# Fitting an antibody to the strands of a DUF4258 protein

How can an antibody cover exposed leucines and tyrosines while also accommodating the charged side chains among them? That is the problem posed by a set of β-strands and their neighbouring loops on the target, a DUF4258 domain-containing protein from Chloroflexota.

Target sequence: MTWEEIKLQVSNEAKQLLEERHILEDEVRQVIHHAETEGEKLYLPDENRYLAKLGIGKATFYVEYSIEDGNYIVRSAYAHKAEIKG

Starting antibody Fv: VH: EVQLVESGGGLVQPGGSLRLSCAASGYTSDVYFDNWVRQAPGKGLEWVGRILSVLDIKQYSGKFKGRFTISADTSKNTAYLQMNSLRAEDTAVYYCARAKFDPFSPLSVWGQGTLVTVSS VL: DIQMTQSPSSLSASVGDRVTITCRSSQSLLYSNGKNALEWYQQKPGKAPKLLIYKASSLESGVPSRFSGSGSGTDFTLTISSLQPEDFATYYCFQTYRGRSTFGQGTKVEIK

This is the structural model for those sequences.
Amino acid sequence: MTWEEIKLQVSNEAKQLLEERHILEDEVRQVIHHAETEGEKLYLPDENRYLAKLGIGKATFYVEYSIEDGNYIVRSAYAHKAEIKG
Amino acid sequence: EVQLVESGGGLVQPGGSLRLSCAASGYTSDVYFDNWVRQAPGKGLEWVGRILSVLDIKQYSGKFKGRFTISADTSKNTAYLQMNSLRAEDTAVYYCARAKFDPFSPLSVWGQGTLVTVSS
Amino acid sequence: DIQMTQSPSSLSASVGDRVTITCRSSQSLLYSNGKNALEWYQQKPGKAPKLLIYKASSLESGVPSRFSGSGSGTDFTLTISSLQPEDFATYYCFQTYRGRSTFGQGTKVEIK
Repeated sequence: MTWEEIKLQVSNEAKQLLEERHILEDEVRQVIHHAETEGEKLYLPDENRYLAKLGIGKATFYVEYSIEDGNYIVRSAYAHKAEIKG
Repeated sequence: EVQLVESGGGLVQPGGSLRLSCAASGYTSDVYFDNWVRQAPGKGLEWVGRILSVLDIKQYSGKFKGRFTISADTSKNTAYLQMNSLRAEDTAVYYCARAKFDPFSPLSVWGQGTLVTVSS
Repeated sequence: DIQMTQSPSSLSASVGDRVTITCRSSQSLLYSNGKNALEWYQQKPGKAPKLLIYKASSLESGVPSRFSGSGSGTDFTLTISSLQPEDFATYYCFQTYRGRSTFGQGTKVEIK
């Protein structure tokens, strides 16, 4: 499975958040794909959600997501340009 | 280097409220969890909870039953612990501690602690 | 919540002794990459805790090499190979597995 094949569900609220923060859905797919293939994710037991990060270019992207029936539901995302060993 | 300073502790009557602050100084460009840890006199350390401010994600120990709320103001580089309906057993030194966003990142930076005394 | 149980609760030892403290978690702390979400902290009276070991066996910068961590999954050990006067303190294990953290109850190391 490639990162392009990740099936996202993005609510209107999440879509607005991504636009405000200048985060592309393809960047979210890449973060989720990395998290699922490498197992590098944090679990939030109260919400049954995951947190993951991935460096893409000069920024690190953080995604909160959940999984339902093979779909990845985007809950929130943040992009951070790190000055230290990015 | 990042430095953390807690404030807002003091004497409060049972049933009262306090808000503790954890102010960070020094430069950081990393995303991090700010944690609250307490220690009753003569007792061990107890993790209260943490916040990832940039996503507004909060996690709490199951032991506190919603009386405590963690928040942050990223513009002030400050995390808060709101404590309500305080009880004598909440008497403790309250520390803040910072970890990077990573399951393996330790609590590498600690404040000095602030004492909360809940007594009549 | 994952429960963390340390043993012993306290011990008395002399300078130069080898000291071993154990920590058991109620669930595995092992991730698929082979790393454990387990740390060891030292605390002296009136002071904030100080990090010694992270990822079960990685020594924090500036911590003397007489400290070492071992174990995996649910059973972990902190070892002080030759106890020094400054090592009399309380030691805590701490798990950071999957979002909710827990300290062990602590082990007080005292002068014999």

Numbering is sequential along each chain. Every structure and every shift in binding described here comes from computation, with no measurement to confirm it. Each trial modifies the incumbent, the best design so far, and is compared with it.

## The heavy-chain loops over the strands

Problem 1. Heavy-chain Tyr27 grazes target Glu83, Phe33 rests on target Leu42, and Leu55 covers target Ser76, Ala77 and Tyr78. What follows from changing tyrosine 27 to phenylalanine, phenylalanine 33 to tyrosine and leucine 55 to alanine?

Solution. Predicted binding is greatly reduced, and the incumbent stays. No reliable bound structure emerges. Alanine may leave the strand uncovered, but this trial cannot separate the substitutions.

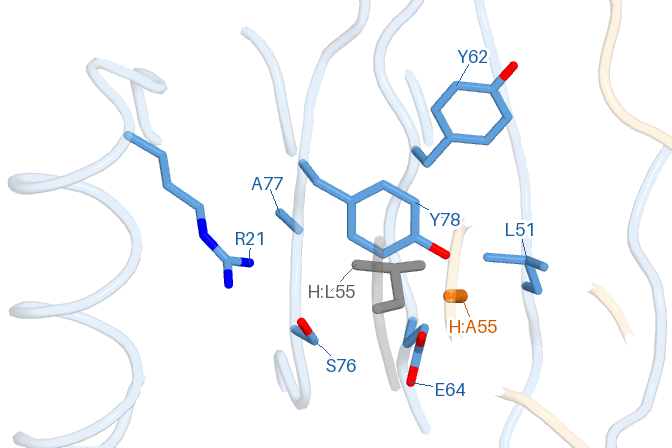
Heavy-chain leucine 55 (gray) to alanine (orange), with target residues including Ser76, Ala77 and Tyr78 in blue. Each close-up shows one of several predicted models, with close polar atoms joined by dashes; only those that persist from model to model count as bonds in the text.

Problem 2. Heavy-chain Val54 lies against target Tyr78. What does changing valine 54 to tyrosine do?

Solution. Predicted binding is essentially unchanged, so valine remains. The ring meets target His80, while heavy-chain Val31 loses target Tyr78 and heavy-chain Leu55 loses target Ser76 and Ala77. With new contacts at target Pro45, gains and losses may cancel.

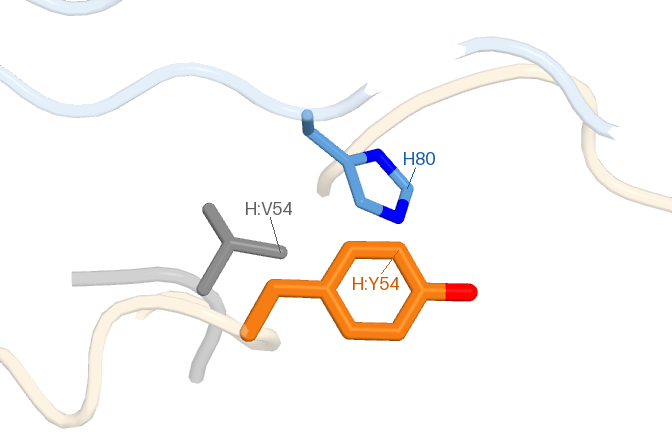
Heavy-chain valine 54 to tyrosine beside target His80, with the old binder overlaid on the new pose.

Problem 3. Heavy-chain Leu52 brushes target Leu51, while heavy-chain Val54 and Leu55 share target Tyr78. What if we change leucine 52 to glycine, valine 54 to tryptophan and leucine 55 to tyrosine?

Solution. This is expected to be a much weaker binder and is discarded. Its placement is uncertain, but two bulky rings and a flexible glycine could distort CDR-H2.

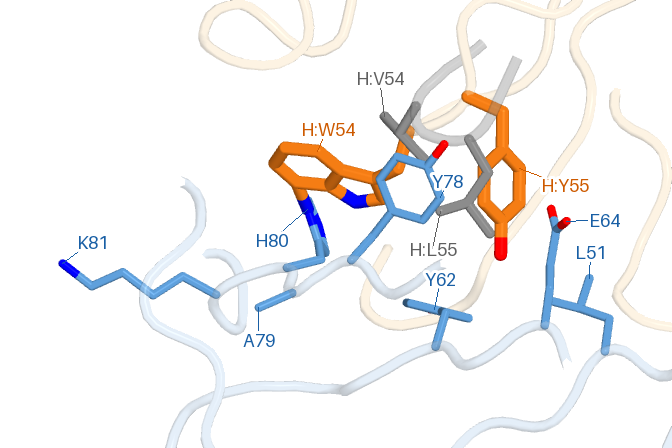
Heavy-chain leucine 55 to tyrosine and valine 54 to tryptophan, near target Tyr62, Tyr78 and His80.

Problem 4. In the heavy chain, Ser29 makes a backbone hydrogen bond to target His80, Pro103 touches target Leu42, and Ser108 has no lasting contact. How does changing serine 29 to aspartate, proline 103 to isoleucine and serine 108 to glutamate fare?

Solution. Predicted binding is improved, giving a new incumbent. Ile103 spans target Glu40, Lys41 and Leu42, and Asp29 keeps the hydrogen bond while settling against His80. Heavy-chain Gln59 also bonds to the backbone of target Tyr43, though Glu108 finds no partner. Broader coverage may explain the gain, which cannot be assigned to one substitution.

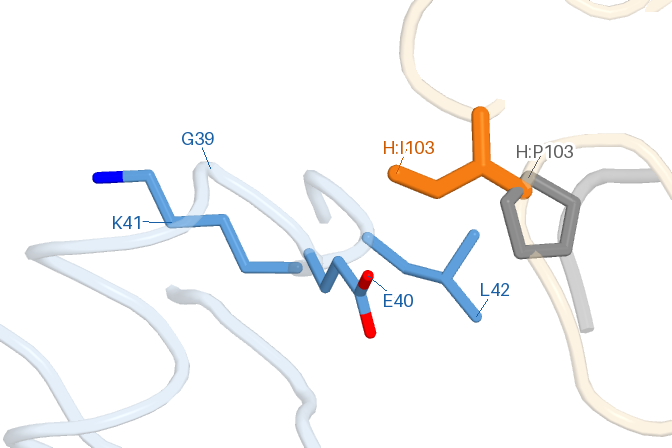
Heavy-chain proline 103 to isoleucine, with target Gly39 through Leu42.

## The hydrophobic patch and its light-chain border

Problem 5. Heavy-chain Ile57 sits against target Leu44, Leu51 and Glu64, and light-chain Arg98 against target Tyr43. What comes of changing isoleucine 57 to tyrosine and arginine 98 to lysine?

Solution. Predicted binding falls sharply, and neither is kept. There is no dependable pose to inspect, although tyrosine may fit poorly in isoleucine's space.

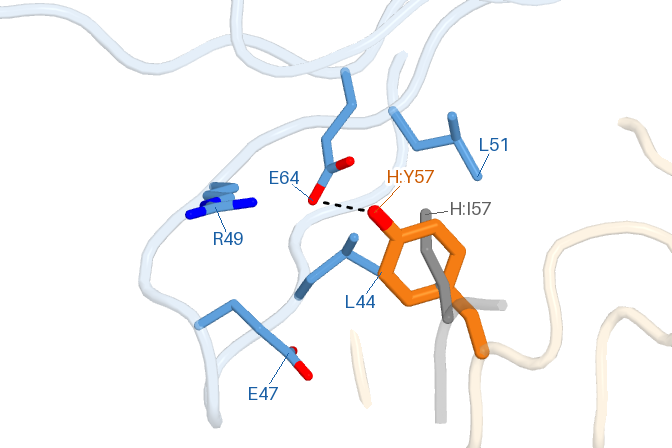
Heavy-chain isoleucine 57 to tyrosine, near target Leu44, Leu51 and Glu64.

Problem 6. Heavy-chain Phe101 contacts target Leu42, Leu51, Ala52, Lys53 and Tyr62. What about changing phenylalanine 101 to tryptophan, again with light-chain arginine 98 to lysine beside target Tyr43?

Solution. A weaker binder is expected, so the incumbent holds. Trp101 keeps the same neighbours and a backbone hydrogen bond to Lys53, while Lys98 only skims Tyr43. Either the larger ring or that loosened contact could be responsible.

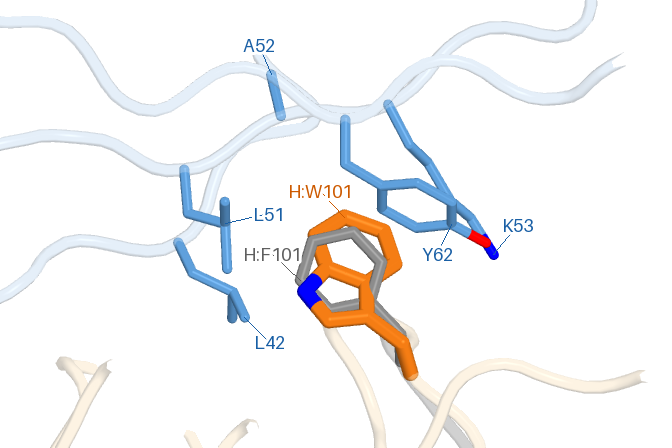
Heavy-chain phenylalanine 101 to tryptophan, near target Leu42, Leu51, Lys53 and Tyr62.

Problem 7. Heavy-chain Val31 nestles against target Tyr62 and Tyr78. How does changing valine 31 to leucine turn out?

Solution. Predicted binding is greatly reduced, and valine stays. The complex cannot be modelled with confidence. Leucine branches farther from the backbone, a shape that may not fit against these rings.

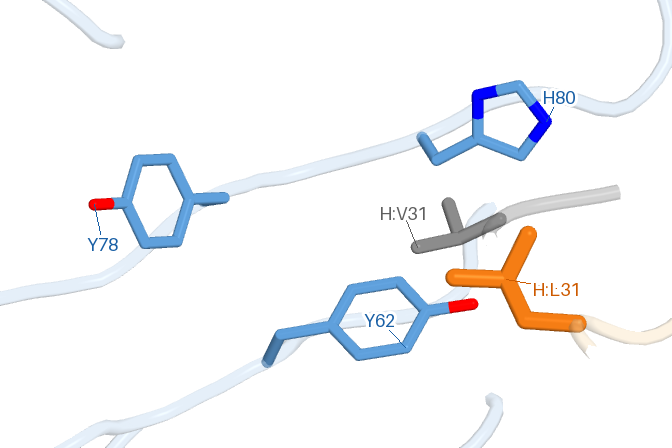
Heavy-chain valine 31 to leucine, with target Tyr62, Tyr78 and His80.

Problem 8. Heavy-chain Phe33 rests on target Leu42. What does phenylalanine 33 to tyrosine do alone?

Solution. The variant is expected to be a far weaker binder and is dropped. No trustworthy pose results. The added hydroxyl may face leucines that cannot hydrogen-bond to it, which could also have contributed in the first trial.

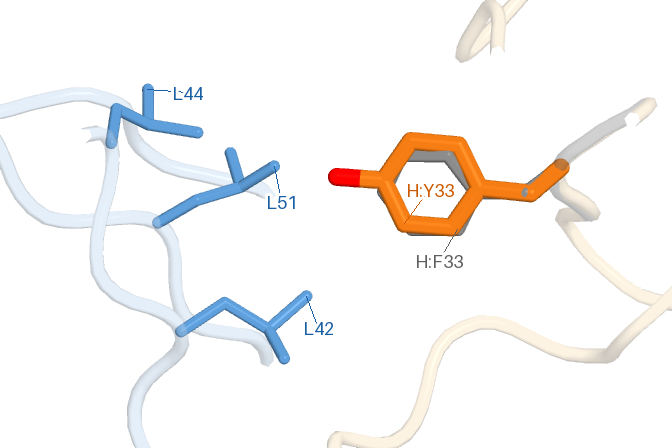
Heavy-chain phenylalanine 33 to tyrosine, overlaid on the earlier pose, with target Leu42, Leu44 and Leu51.

Problem 9. Light-chain Arg98 leans on target Tyr43. What is the effect of arginine 98 to asparagine?

Solution. This is expected to be a stronger binder and becomes the incumbent. The smaller, neutral side chain only brushes target Tyr43, Leu44 and Pro45, and heavy-chain Gln59 loses its hydrogen bond. The contacts do not explain the gain.

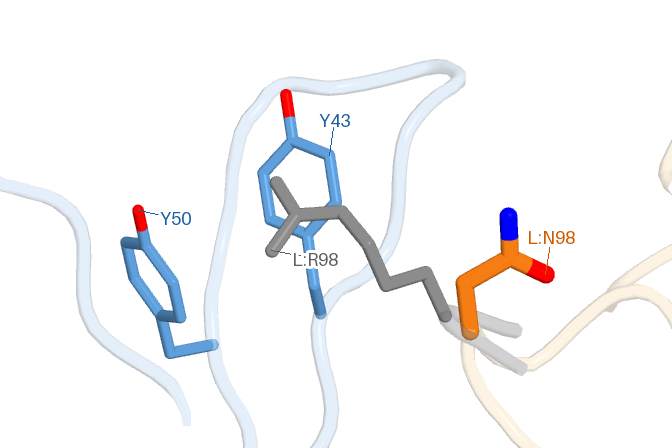
Light-chain arginine 98 to asparagine, with target Tyr43 and Tyr50.

Problem 10. Heavy-chain Val31 touches target Tyr62, Tyr78 and His80. Light-chain Gly99 grazes target Tyr43, and light-chain Arg100 forms a salt bridge with target Asp46. What if we change valine 31 to isoleucine, glycine 99 to isoleucine and arginine 100 to lysine?

Solution. Predicted binding is reduced, and none is retained. Ile31 keeps valine's partners, Ile99 reaches target Leu44, and Lys100 preserves the bridge. The cost is not evident in these contacts, though replacing glycine might strain the loop.

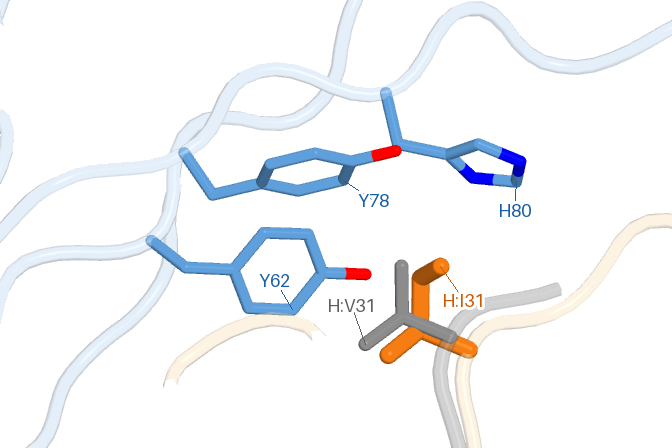
Heavy-chain valine 31 to isoleucine, with target Tyr62, Tyr78 and His80.

## CDR-H2 and the light-chain loops

Problem 11. Heavy-chain Leu52 makes glancing contact with target Leu51. What follows from leucine 52 to histidine?

Solution. Predicted binding drops steeply, so leucine stays. His52 has no stable target contact, and heavy-chain Leu55 loses target Tyr78. Leu52 may therefore act mainly by supporting the loop's shape.

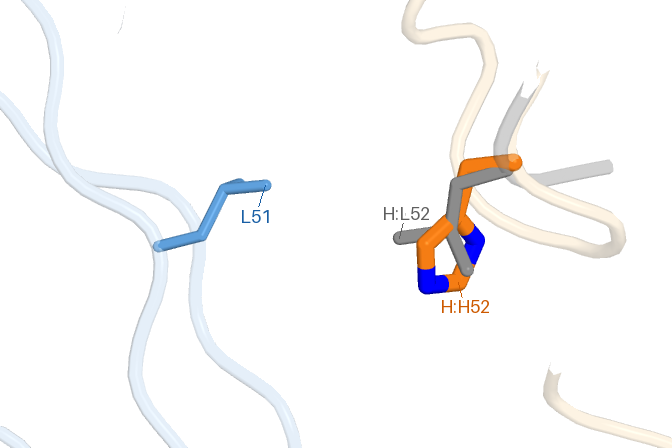
Heavy-chain leucine 52 to histidine, with target Leu51.

Problem 12. Heavy-chain Val54 still lies on target Tyr78. How does valine 54 to tryptophan fare alone?

Solution. A weaker binder is predicted, and the incumbent stands. Trp54 meets target Ala79 and His80, while heavy-chain Val31 and Leu55 lose the same contacts as with tyrosine. Both rings appear to shift the binder, the larger perhaps at greater cost.

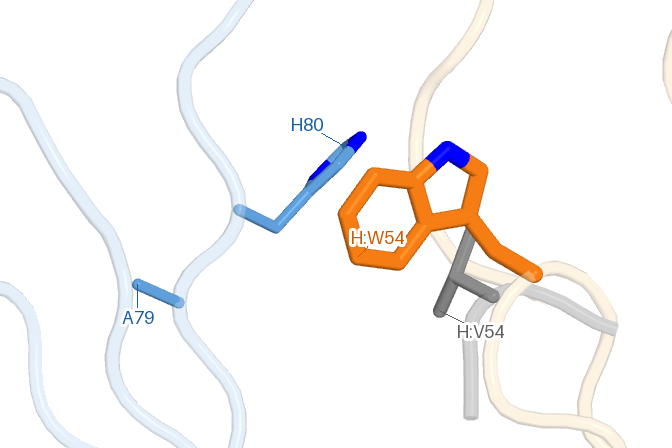
Heavy-chain valine 54 to tryptophan by target Ala79 and His80, with the old binder overlaid on the new pose.

Problem 13. Light-chain Tyr31 skims target Gly39, Lys41 and Leu42. What does tyrosine 31 to glutamate do?

Solution. Predicted binding is about the same, and tyrosine remains. Glu31 makes no lasting contact, even with Lys41, suggesting that this position contributes little.

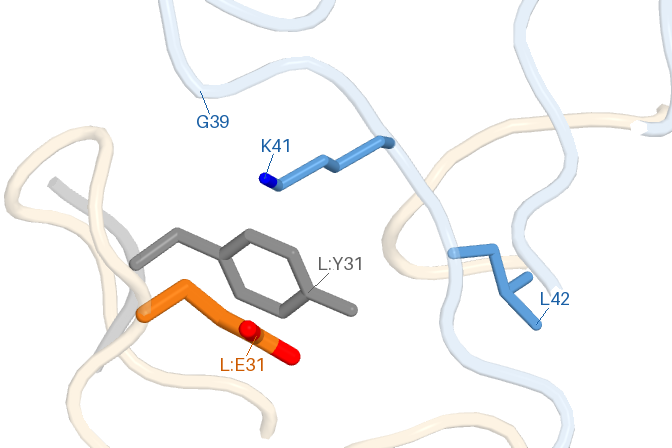
Light-chain tyrosine 31 to glutamate, with target Gly39, Lys41 and Leu42.

Problem 14. Heavy-chain Tyr27 now lacks a steady partner, heavy-chain Leu55 covers target Ser76 through Tyr78, and light-chain Asn98 brushes target Tyr43 through Pro45. What results from tyrosine 27 to phenylalanine, leucine 55 to phenylalanine and asparagine 98 to leucine?

Solution. Predicted binding is reduced, so all are dropped. Phe55 adds target Leu51, Tyr62 and Glu64, and Leu98 settles on Tyr43. However, heavy-chain Ile57 loses Glu64, and heavy-chain Asp102 loses its salt bridge to target Lys53. The new packing may displace more valuable interactions.

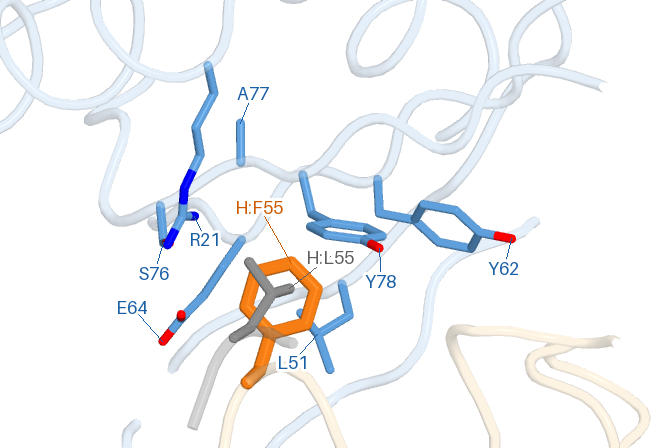
Heavy-chain leucine 55 to phenylalanine, near target Leu51, Tyr62, Glu64 and Tyr78.

Problem 15. Heavy-chain Ile57 contacts target Leu44, Leu51 and Glu64. Light-chain Ser32 bonds to the backbone of target Glu38, and light-chain Asn98 grazes target Tyr43. What about isoleucine 57 to aspartate, serine 32 to glycine and asparagine 98 to phenylalanine?

Solution. This is expected to be a weaker binder and is set aside. Phe98 rests on Tyr43, but Gly32 loses the hydrogen bond and Asp57 lies near target Glu47 and Glu64. Repulsion between like charges plausibly contributes.

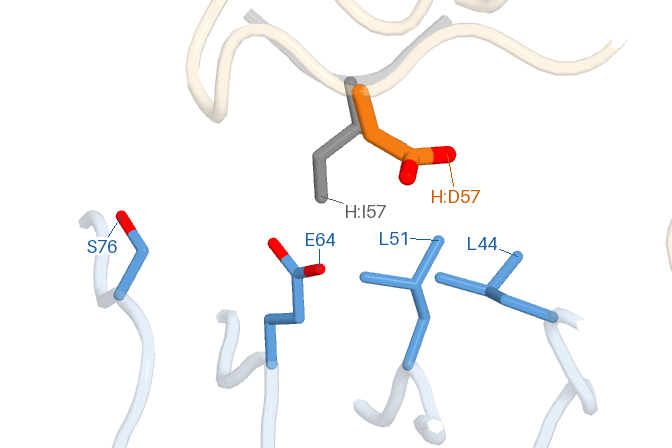
Heavy-chain isoleucine 57 to aspartate, near target Leu44, Leu51 and Glu64.

Problem 16. Heavy-chain Ile57 has those same partners. Light-chain Asn33 lightly touches target Glu38 and Glu40, and light-chain Thr96 skims target Leu42. What if we change isoleucine 57 to tyrosine, asparagine 33 to tyrosine and threonine 96 to leucine?

Solution. Predicted binding is greatly reduced, leaving the incumbent in place. Tyr57 keeps both leucines but loses Glu64, and the new light-chain residues hardly engage. Both trials containing Tyr57 fare badly, which implicates it without isolating it.

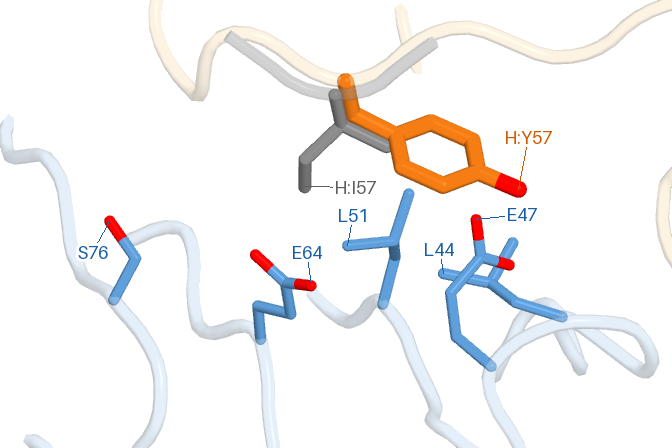
Heavy-chain isoleucine 57 to tyrosine, near target Leu44, Glu47, Leu51 and Glu64.

## The rim of the interface

Problem 17. Heavy-chain Asp29 makes a backbone hydrogen bond to target His80, while heavy-chain Phe104 has no lasting contact. What comes of aspartate 29 to phenylalanine and phenylalanine 104 to valine?

Solution. Predicted binding is improved, and both join the incumbent. Neither new residue steadily touches the target. Heavy-chain Asp30 now lies against His80 and hydrogen-bonds to it, and light-chain Arg100 adds packing against target Asp46, although heavy-chain Val31 leaves His80 and heavy-chain Phe33 leaves target Leu42. The benefit is probably indirect, through loop rearrangement.

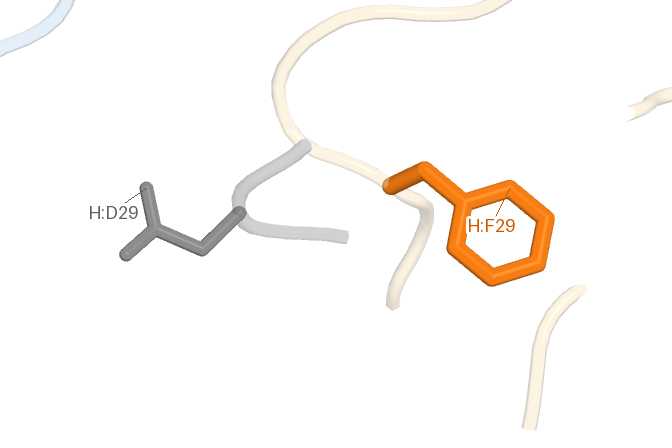
Heavy-chain aspartate 29 to phenylalanine, with the old binder overlaid on the new pose and no target residue nearby.

Problem 18. Neither heavy-chain Pro106 nor light-chain Ser58 steadily touches the target. What follows from proline 106 to glycine and serine 58 to threonine?

Solution. A weaker binder is expected, and neither is kept. Both positions remain out of contact, but heavy-chain Asp102 approaches the like charge of target Glu40. Losing proline's rigidity may let CDR-H3 drift.

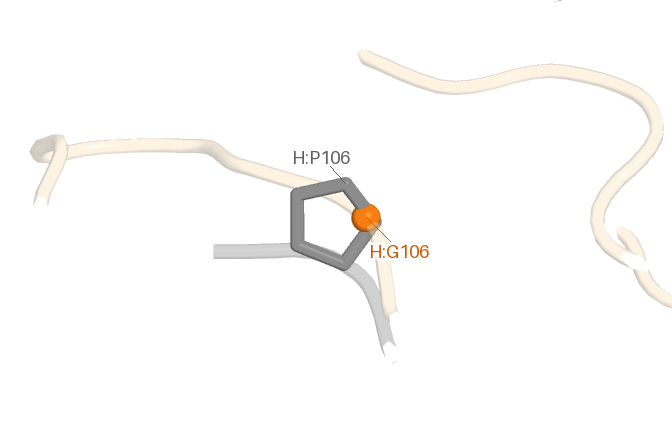
Heavy-chain proline 106 to glycine, with no target residue close enough to show.

## The whole interface

The best design comes from trial 17 and is expected to be a much stronger binder than the start. It carries heavy-chain Phe29, Ile103, Val104 and Glu108, with light-chain Asn98.

Final sequence: VH: EVQLVESGGGLVQPGGSLRLSCAASGYTFDVYFDNWVRQAPGKGLEWVGRILSVLDIKQYSGKFKGRFTISADTSKNTAYLQMNSLRAEDTAVYYCARAKFDIVSPLEVWGQGTLVTVSS VL: DIQMTQSPSSLSASVGDRVTITCRSSQSLLYSNGKNALEWYQQKPGKAPKLLIYKASSLESGVPSRFSGSGSGTDFTLTISSLQPEDFATYYCFQTYNGRSTFGQGTKVEIK

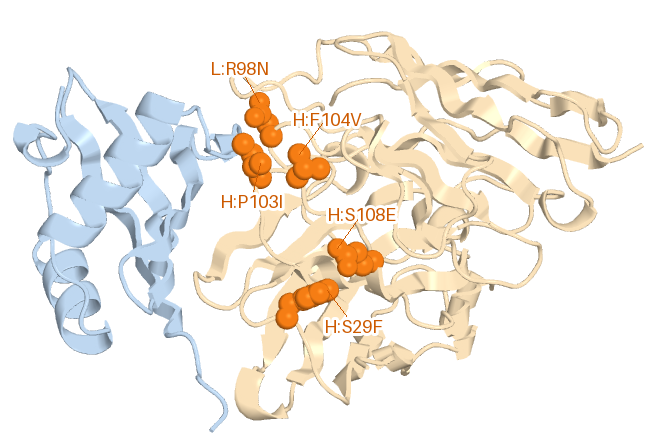
The final complex, with the target pale blue, the binder pale orange and side chains that differ from the start as orange spheres.

The predictions favor compact hydrophobic side chains over the strands. In the heavy chain, Val31, Val54 and Leu55 gather around target Tyr78, while Ile57 covers target Leu44 and Leu51. Heavy-chain Phe101 supplies a ring against target Leu51, Lys53 and Tyr62, and heavy-chain Ile103 extends the packing to target Glu40 and Lys41.

Around this core, the favored design has matched polar partners: heavy-chain Asp30 for target His80, heavy-chain Asp102 for target Lys53, light-chain Asn33 for target Glu40, and light-chain Arg100 for target Asp46. Asparagine is preferred to arginine at light-chain position 98.

In the heavy chain, the predictions disfavor leucine at 31, tyrosine at 33, histidine at 52 and tryptophan at 54. Combined substitutions also argue, less directly, against resizing Leu55, placing a ring or an acid at 57, and giving up Pro106. Extra contacts alone are a poor guide to predicted binding at this site.